# Reading a nanobody's interface with the Trp operon repressor

Target, the Trp operon repressor: MTTDPYQSLVKHLTNCTDSTDIEKLLSALLTDKEQHDIANRIRIFDLLDRGITQRDISEQLGVGIATVSRGAKAKQSHDVSALLATHRDHS

Starting nanobody, a VHH numbered sequentially along its chain: EVQLQASGGGFVQPGGSLRLSCAASGYTLGYYPIGWFRQAPGKEREFVSAITTGPVQKTYYADSVKGRFTISRDNSKNTVYLQMNSLRAEDTATYYCAPVIILSSGRVLLYSDYWGQGTQVTVSS

Predicted starting complex, target first:
Amino acid sequence: MTTDPYQSLVKHLTNCTDSTDIEKLLSALLTDKEQHDIANRIRIFDLLDRGITQRDISEQLGVGIATVSRGAKAKQSHDVSALLATHRDHS
Amino acid sequence: EVQLQASGGGFVQPGGSLRLSCAASGYTLGYYPIGWFRQAPGKEREFVSAITTGPVQKTYYADSVKGRFTISRDNSKNTVYLQMNSLRAEDTATYYCAPVIILSSGRVLLYSDYWGQGTQVTVSS
Repeated sequence: MTTDPYQSLVKHLTNCTDSTDIEKLLSALLTDKEQHDIANRIRIFDLLDRGITQRDISEQLGVGIATVSRGAKAKQSHDVSALLATHRDHS
Repeated sequence: EVQLQASGGGFVQPGGSLRLSCAASGYTLGYYPIGWFRQAPGKEREFVSAITTGPVQKTYYADSVKGRFTISRDNSKNTVYLQMNSLRAEDTATYYCAPVIILSSGRVLLYSDYWGQGTQVTVSS
């Protein structure tokens, strides 16, 4: 039986317990640019949560205002509190 | 957490030059604006310089160092540099680098309360 490829990714991630395996997976699936963009999305979430304006976020991260705005919409549409807790606990 | 280590300090005569390096162990600096700060004995820690991330980088300087110090970043080496020229006795301090938040007003805030070890710069005859 063939599983939807996106659900295959989701299932595999659910079974990962080793950060090395996850890093290998992300390196196989994403370009360096795409990985950078994902990391910047986390920075955007963090700075928004701290009350930093979208303009100031765009300026200091060197990303376009549209990218910051999409991050803000994503933060409003999804619960990212656990992700931010993980980021802040180790940063 | 991002931990940054400053290095490259030393003894130098007035008018001399030094280049400081700021490196991170286990973290990618390219995701963080970086600031340099310094603290002389008996004085409060003060802002020196900062640099944004991204492909087009903006730089900021305290008035006391503008024109003498140059901040730069080399993401391929995961390092931020502070080139210090025309050094003066009043530049004597321990220099620290840290992640920062840069506001449009030009004000620079610490990203977190964590500091790495600093590097001593002593300017004396």

Every structure and every binding outcome described here is computed, not measured, so whether any of these designs really binds is unknown.

## CDR2 and the residues around it

Would T52S with T53A leave the nanobody binding the target any differently from the parent sequence, here the starting design?

Prediction: yes, more weakly. Both residues sit in CDR2. In the parent, T52 rests against the target's Q60. T53 shares a backbone-to-backbone hydrogen bond with Q60, reaches the backbones of Q60 and L61 with its side chain, and touches L61. With both replaced, the model finds no reliable placement for either residue. One likely factor is that alanine has no hydroxyl to replace the threonine's side-chain hydrogen bonds, though the pair can't be separated here. The parent sequence stays as it was.

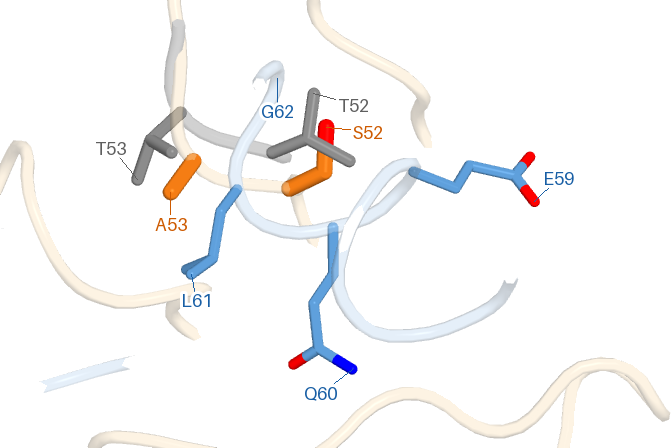
Close-up of T52S and T53A near the target's E59, Q60, L61 and G62, with the old side chains in gray, the new ones in orange and the target's residues in blue. Dashes in these pictures mark polar contacts in a single prediction; the description keeps to bonds found in a majority of the models.

Is binding gained or reduced with I34V and L103V?

Prediction: gained. I34, in CDR1, has no steady contact with the target before or after. L103, in CDR3, only grazes the target's I52 and D56, and V103 does the same. Both replacements trim a greasy side chain slightly and keep it greasy. The contacts do not explain the gain, and neither replacement can claim it alone. Both carry forward into the new parent sequence.

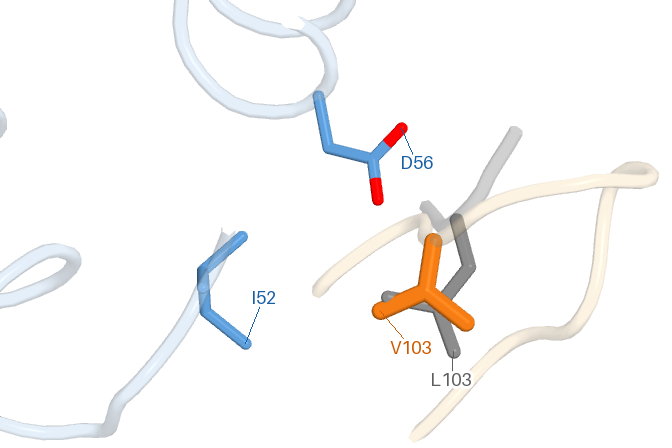
Close-up of L103V beside the target's I52 and D56.

Does the pair T28S and T53A sacrifice binding strength?

Prediction: no, strength improves. S28, in CDR1, makes no steady contact, just like T28. At position 53, the parent's threonine now shows only the backbone pairing with Q60 and contact with L61, and A53 keeps both. This suggests that the threonine's hydroxyl has become dispensable. Elsewhere, the binder's E1 meets H90, Y31 adds N40, and Y32 gains a hydrogen bond to H87, while Y111 gives up its own bond to H87. T53A now sits in a predicted improvement, having sat in a predicted loss beside T52S, so a replacement is best judged with its companions. Both replacements join the parent sequence.

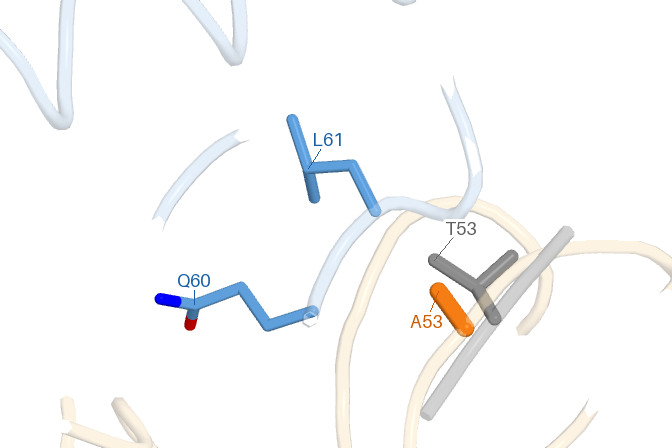
Close-up of T53A beside the target's Q60 and L61.

## CDR3 against Q60, I52 and D56

Do V100D and V103T make this nanobody a better binder?

Prediction: no, a much worse one. Both positions are in CDR3. V100 makes slight contact with the target's Q60, and V103 makes slight contact with I52 and D56. In the variant, neither new residue has a placement the model trusts. Both replacements swap a greasy side chain for a polar or charged one, which probably suits this surface less well, but the two were not tested apart. The parent sequence is unchanged.

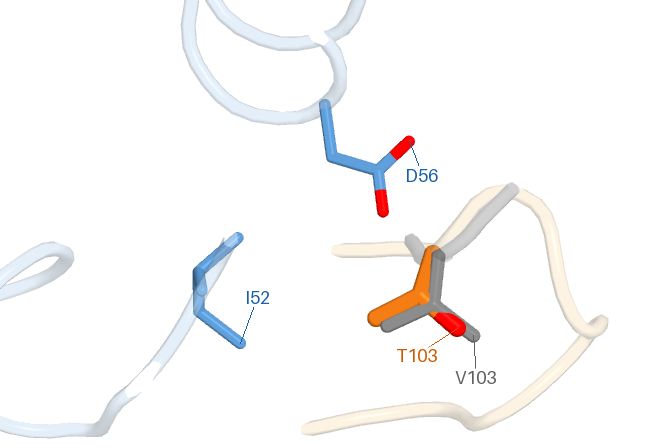
Close-up of V103T beside the target's I52 and D56.

What is the impact of P33A and I102L on the binding strength of this nanobody?

Prediction: binding strength increases. P33, in CDR1, lies against the target's Q60, and the smaller A33 touches it only lightly. In CDR3, I102 offers Q60 a backbone hydrogen bond. L102 keeps that bond and adds side-chain contact with Q60, perhaps because leucine's differently branched chain reaches it better. The binder's Y111 also shifts, trading its hydrogen bond and contact with D46 for a hydrogen bond to R43, and E1 loses H90. The credit belongs to the pair, and both replacements enter the parent sequence.

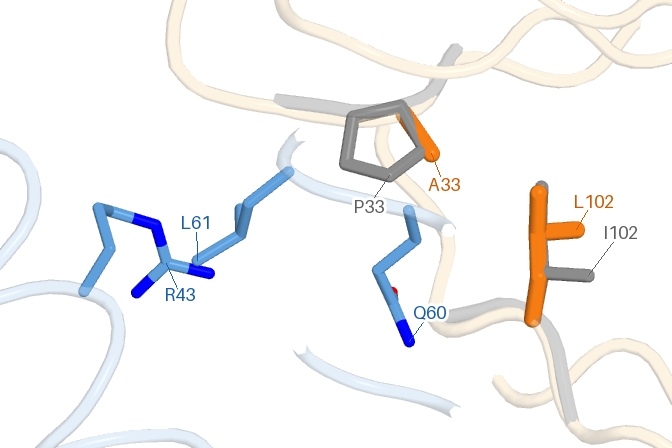
Close-up of P33A and I102L near the target's R43, Q60 and L61.

Would T52Y with L109V leave the nanobody binding the target any differently from the parent sequence?

Prediction: yes, far more weakly. In CDR2, T52 rests against Q60, while Y52 covers both Q60 and E59. In CDR3, L109 has a light touch on I52 that V109 loses. The neighbors pay for the new tyrosine contact: the binder's K58 no longer lies against E59, Y60 loses its hydrogen bond to E59, and L102 loses its side-chain contact with Q60. The likely reason is size, with a bulky ring crowding out residues that already use this patch. More contact at one position need not mean a better interface. The parent sequence stands.

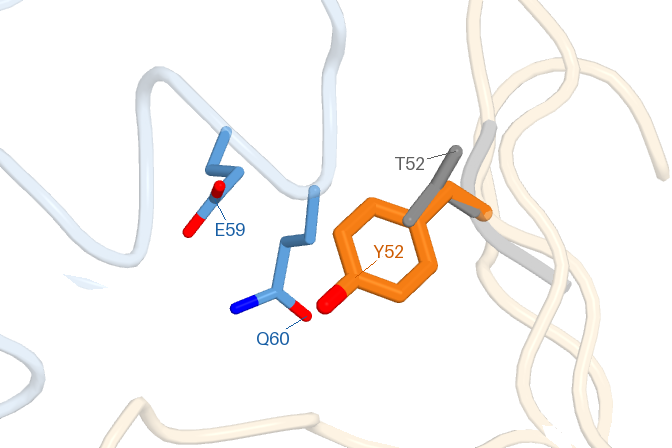
Close-up of T52Y beside the target's E59 and Q60.

Is binding gained or reduced with L102I and V103G?

Prediction: reduced, and by a wide margin. In CDR3, L102 holds Q60 through a backbone hydrogen bond and its side chain, while its neighbor V103 brushes I52 and D56. The model cannot place either replacement with confidence. Glycine has no side chain to offer I52, which may contribute, but L102I arrives at the same time and its share is unknown. The parent sequence keeps L102 and V103.

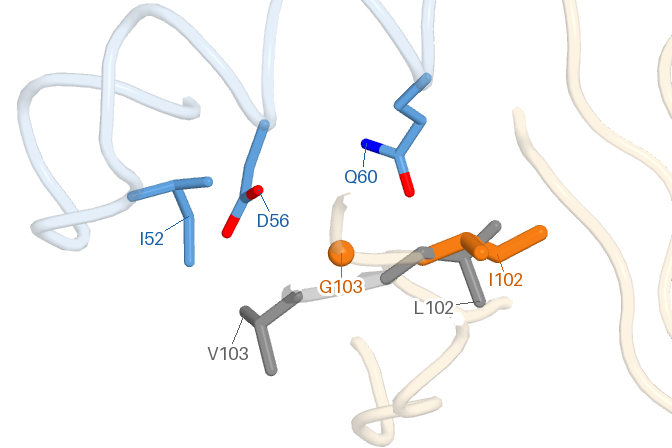
Close-up of L102I and V103G near the target's I52, D56 and Q60.

## The tyrosines, S104 and their target partners

Does combining Y32S with S104D sacrifice binding strength?

Prediction: yes, a great deal of it. Y32, in CDR1, lies against the target's R43 and hydrogen-bonds to H87. S104, in CDR3, makes a backbone hydrogen bond to D56. Neither S32 nor D104 gets a dependable position in the model. A plausible cause is charge, since D104 would bring a negative group toward the target's negative D56, though losing the aromatic ring at 32 may matter as well. The parent sequence does not change.

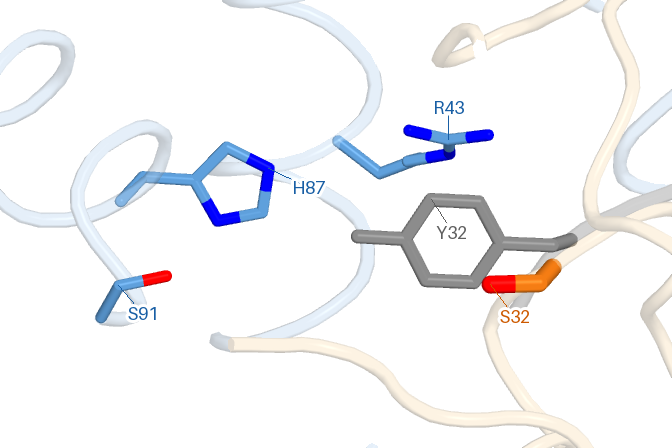
Close-up of Y32S near the target's R43, H87 and S91.

Do L102F and Y111F make this nanobody a better binder?

Prediction: no, a far worse one. Both sites are in CDR3. L102 engages Q60 through its backbone and side chain, while Y111 hydrogen-bonds to the target's R43 and rests against R50. The modelled positions of F102 and F111 are too uncertain to read. Phenylalanine lacks tyrosine's hydroxyl, so F111 cannot make the side-chain hydrogen bond to R43, which probably hurts. The effect of L102F is not isolated. The parent sequence remains.

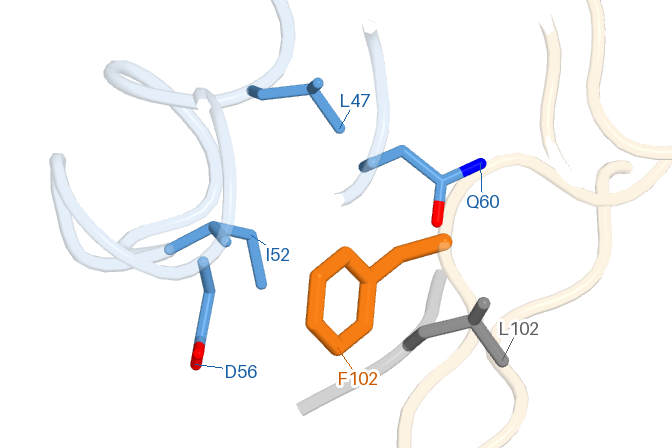
Close-up of L102F near the target's L47, I52, D56 and Q60.

What is the impact of L102E and V103L on the binding strength of this nanobody?

Prediction: binding strength decreases sharply. The parent's L102 sits against Q60, and V103 skims I52 and D56. Neither E102 nor L103 is placed with confidence. Glutamate puts a negative charge where a greasy side chain had been, and the target's own acidic E59 is next to Q60 in its chain, so repulsion is a reasonable inference. V103L restores the leucine of the starting design, but its part in the loss is hidden by its companion. Neither replacement is kept.

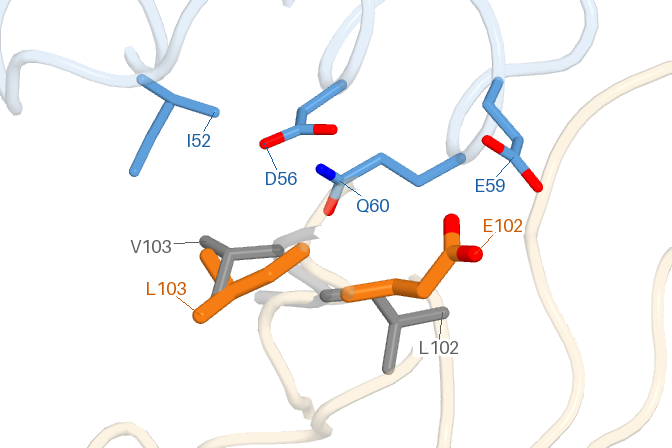
Close-up of L102E and V103L, with the variant laid onto the earlier design's pose, near the target's I52, D56, E59 and Q60.

Would A53V with Y111W leave the nanobody binding the target any differently from the parent sequence?

Prediction: yes, far more weakly. In CDR2, A53 pairs backbone to backbone with Q60 and touches L61. In CDR3, Y111 bonds to R43 and lies against R50. The model gives no trustworthy position for V53 or W111. Tryptophan is still aromatic, but it is bulkier than tyrosine and has no hydroxyl, which may be why it does not stand in well. The added bulk of V53 could also contribute. The parent sequence is retained.

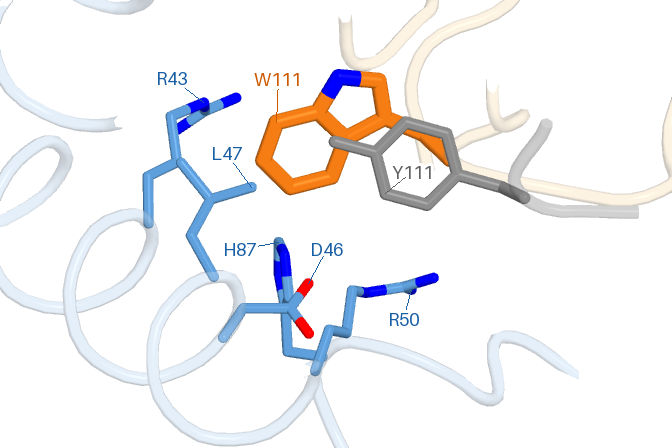
Close-up of Y111W near the target's R43, D46, L47, R50 and H87.

## K58 and E59, with their neighbors

Is binding gained or reduced with K58F and L102I?

Prediction: reduced, again by a large amount. K58, in CDR2, forms a salt bridge with the target's E59 and lies against it. F58 makes only slight contact there. In CDR3, I102 keeps the backbone hydrogen bond to Q60 but loses leucine's side-chain contact, and Y32 loses its hydrogen bond to H87. The clearest likely cost is charge, because phenylalanine cannot form a salt bridge with E59. Still, both positions lose something. The parent sequence holds.

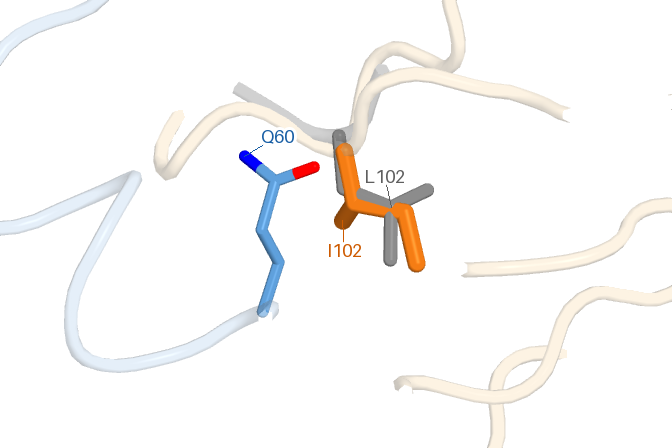
Close-up of L102I beside the target's Q60.

Does the pair A53S and Y111R sacrifice binding strength?

Prediction: yes, strength is heavily sacrificed. A53 contributes its backbone pairing with Q60 and its contact with L61, and Y111 contributes its hydrogen bond to R43 and contact with R50. Neither S53 nor R111 settles into a reliable position. R111 would bring positive charge toward two positively charged target residues, R43 and R50, so repulsion is likely. What the small change at 53 does by itself cannot be told. The parent sequence is not altered.

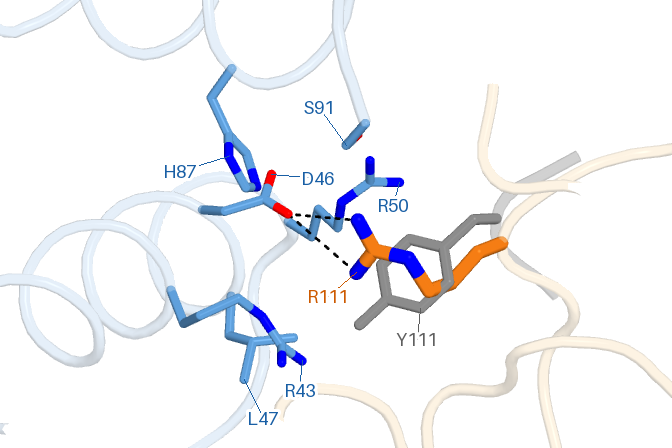
Close-up of Y111R near the target's R43, D46, L47, R50, H87 and S91.

Do Y31P and S104G make this nanobody a better binder?

Prediction: no, a much worse one. Y31, in CDR1, spreads across the target's H36, A39, N40 and R43 and adds a backbone hydrogen bond to R43. S104, in CDR3, bonds to D56 through its backbone. The model is unsure where P31 and G104 belong. Proline is smaller and has no aromatic ring, so it probably cannot cover the same surface. G104 may add to the loss. Neither replacement carries forward.

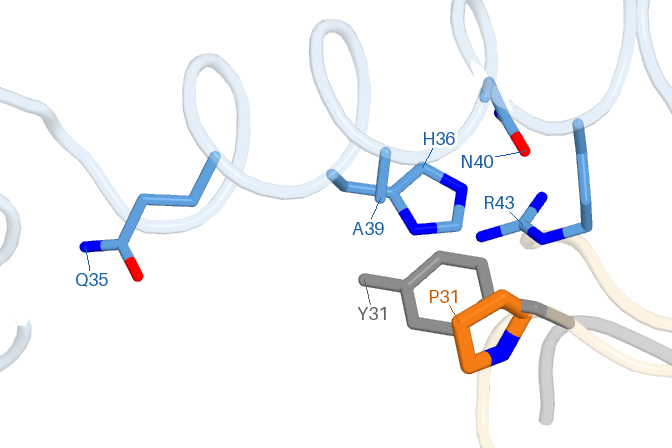
Close-up of Y31P near the target's Q35, H36, A39, N40 and R43.

What is the impact of K58Y and L102F on the binding strength of this nanobody?

Prediction: binding strength decreases greatly. Y58 merely grazes E59, and K58's salt bridge is gone. F102, by contrast, keeps both the backbone hydrogen bond to Q60 and the side-chain contact. Nearby, Y32 loses its hydrogen bond to H87, and A53 loses L61. The missing positive charge opposite E59 is the likeliest explanation, though F102 is not cleared, since the two replacements arrive together. The parent sequence stays.

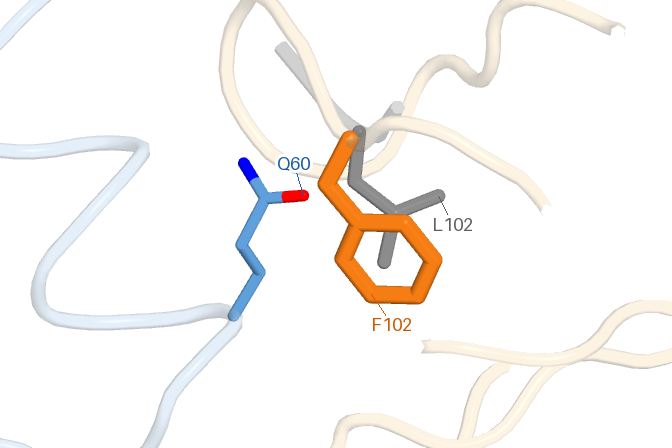
Close-up of L102F beside the target's Q60.

## CDR1 on the helices, and CDR2 beside CDR3

Would Y31L with Y32W leave the nanobody binding the target any differently from the parent sequence?

Prediction: yes, more weakly. Both residues are in CDR1. L31 keeps the backbone hydrogen bond to R43 and the contacts with H36, A39 and N40, but its side chain no longer covers R43. W32 lies against R43 and H87 but gives up tyrosine's hydrogen bond to H87. In CDR3, Y111 swaps its bond to R43 for a bond and contact with D46. Losing Y32's polar hydroxyl may be part of the cost, but the pair cannot be divided. The parent sequence is kept.

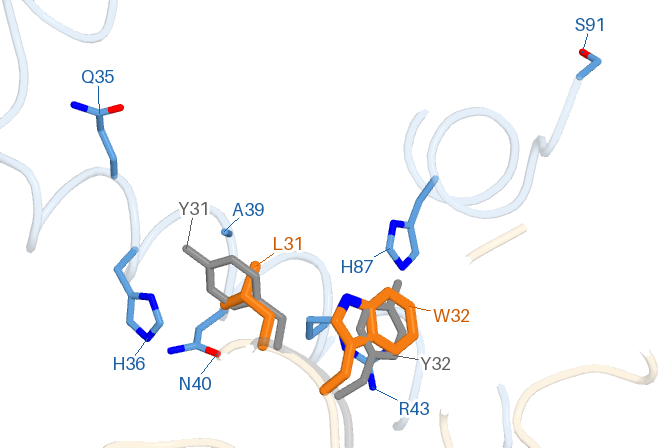
Close-up of Y31L and Y32W near the target's Q35, H36, A39, N40, R43, H87 and S91.

Is binding gained or reduced with T52G and V103L?

Prediction: reduced, and strongly so. T52, in CDR2, lies against Q60, while V103, in CDR3, lightly touches I52 and D56. Neither G52 nor L103 is modelled with any certainty. Glycine has no side chain to rest on Q60, a probable part of the loss, while the share due to L103 is unclear. The parent sequence is unchanged.

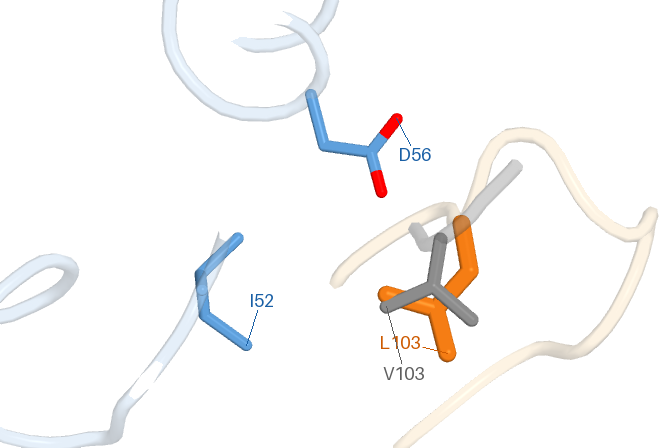
Close-up of V103L beside the target's I52 and D56.

## The whole interface

The best design overall is the parent sequence that took shape with P33A and I102L. It differs from the start by T28S, P33A, I34V, T53A, I102L and L103V. It is predicted to bind far more strongly than the starting design, with moderate confidence in its modelled interface.

Best design: EVQLQASGGGFVQPGGSLRLSCAASGYSLGYYAVGWFRQAPGKEREFVSAITAGPVQKTYYADSVKGRFTISRDNSKNTVYLQMNSLRAEDTATYYCAPVILVSSGRVLLYSDYWGQGTQVTVSS

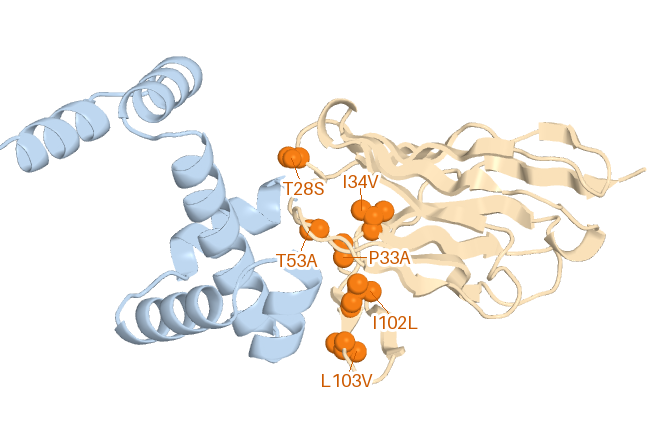
The whole final complex, with the target in pale blue, the nanobody in pale orange and the side chains that differ from the start as orange spheres.

What does this target want from a binder? The predictions favor tyrosines at 31, 32 and 111. Y31 covers H36, A39, N40 and R43, Y32 reaches R43 and H87, and Y111 bonds to R43 and rests on R50. Each asks for an aromatic ring, and 32 and 111 seem to want the hydroxyl too. Every replacement tried at these three positions sits in a weaker predicted variant, but always beside a second replacement.

Around Q60, the predictions favor a modest side chain at 52, since serine, glycine and tyrosine all appear in losing pairs. At 53, a small residue that keeps the backbone pairing is enough, and alanine serves. At 102, leucine is favored for adding side-chain contact to the backbone bond. K58 answers the acidic E59, and both uncharged aromatic replacements coincide with large predicted losses.

Deeper in CDR3, I101 lies against L47 and I52 and was never varied, so its importance is untested. Valine is favored at 103, although its contacts are slight and do not show why. S104 bonds to D56 through its backbone, and both aspartate and glycine there accompany large losses.

The predictions advise against adding negative charge near E59 and D56, adding positive charge near R43 and R50, or crowding Q60 with a large ring at 52. Because the replacements came in pairs, these remain leanings, and single replacements would be the way to test them.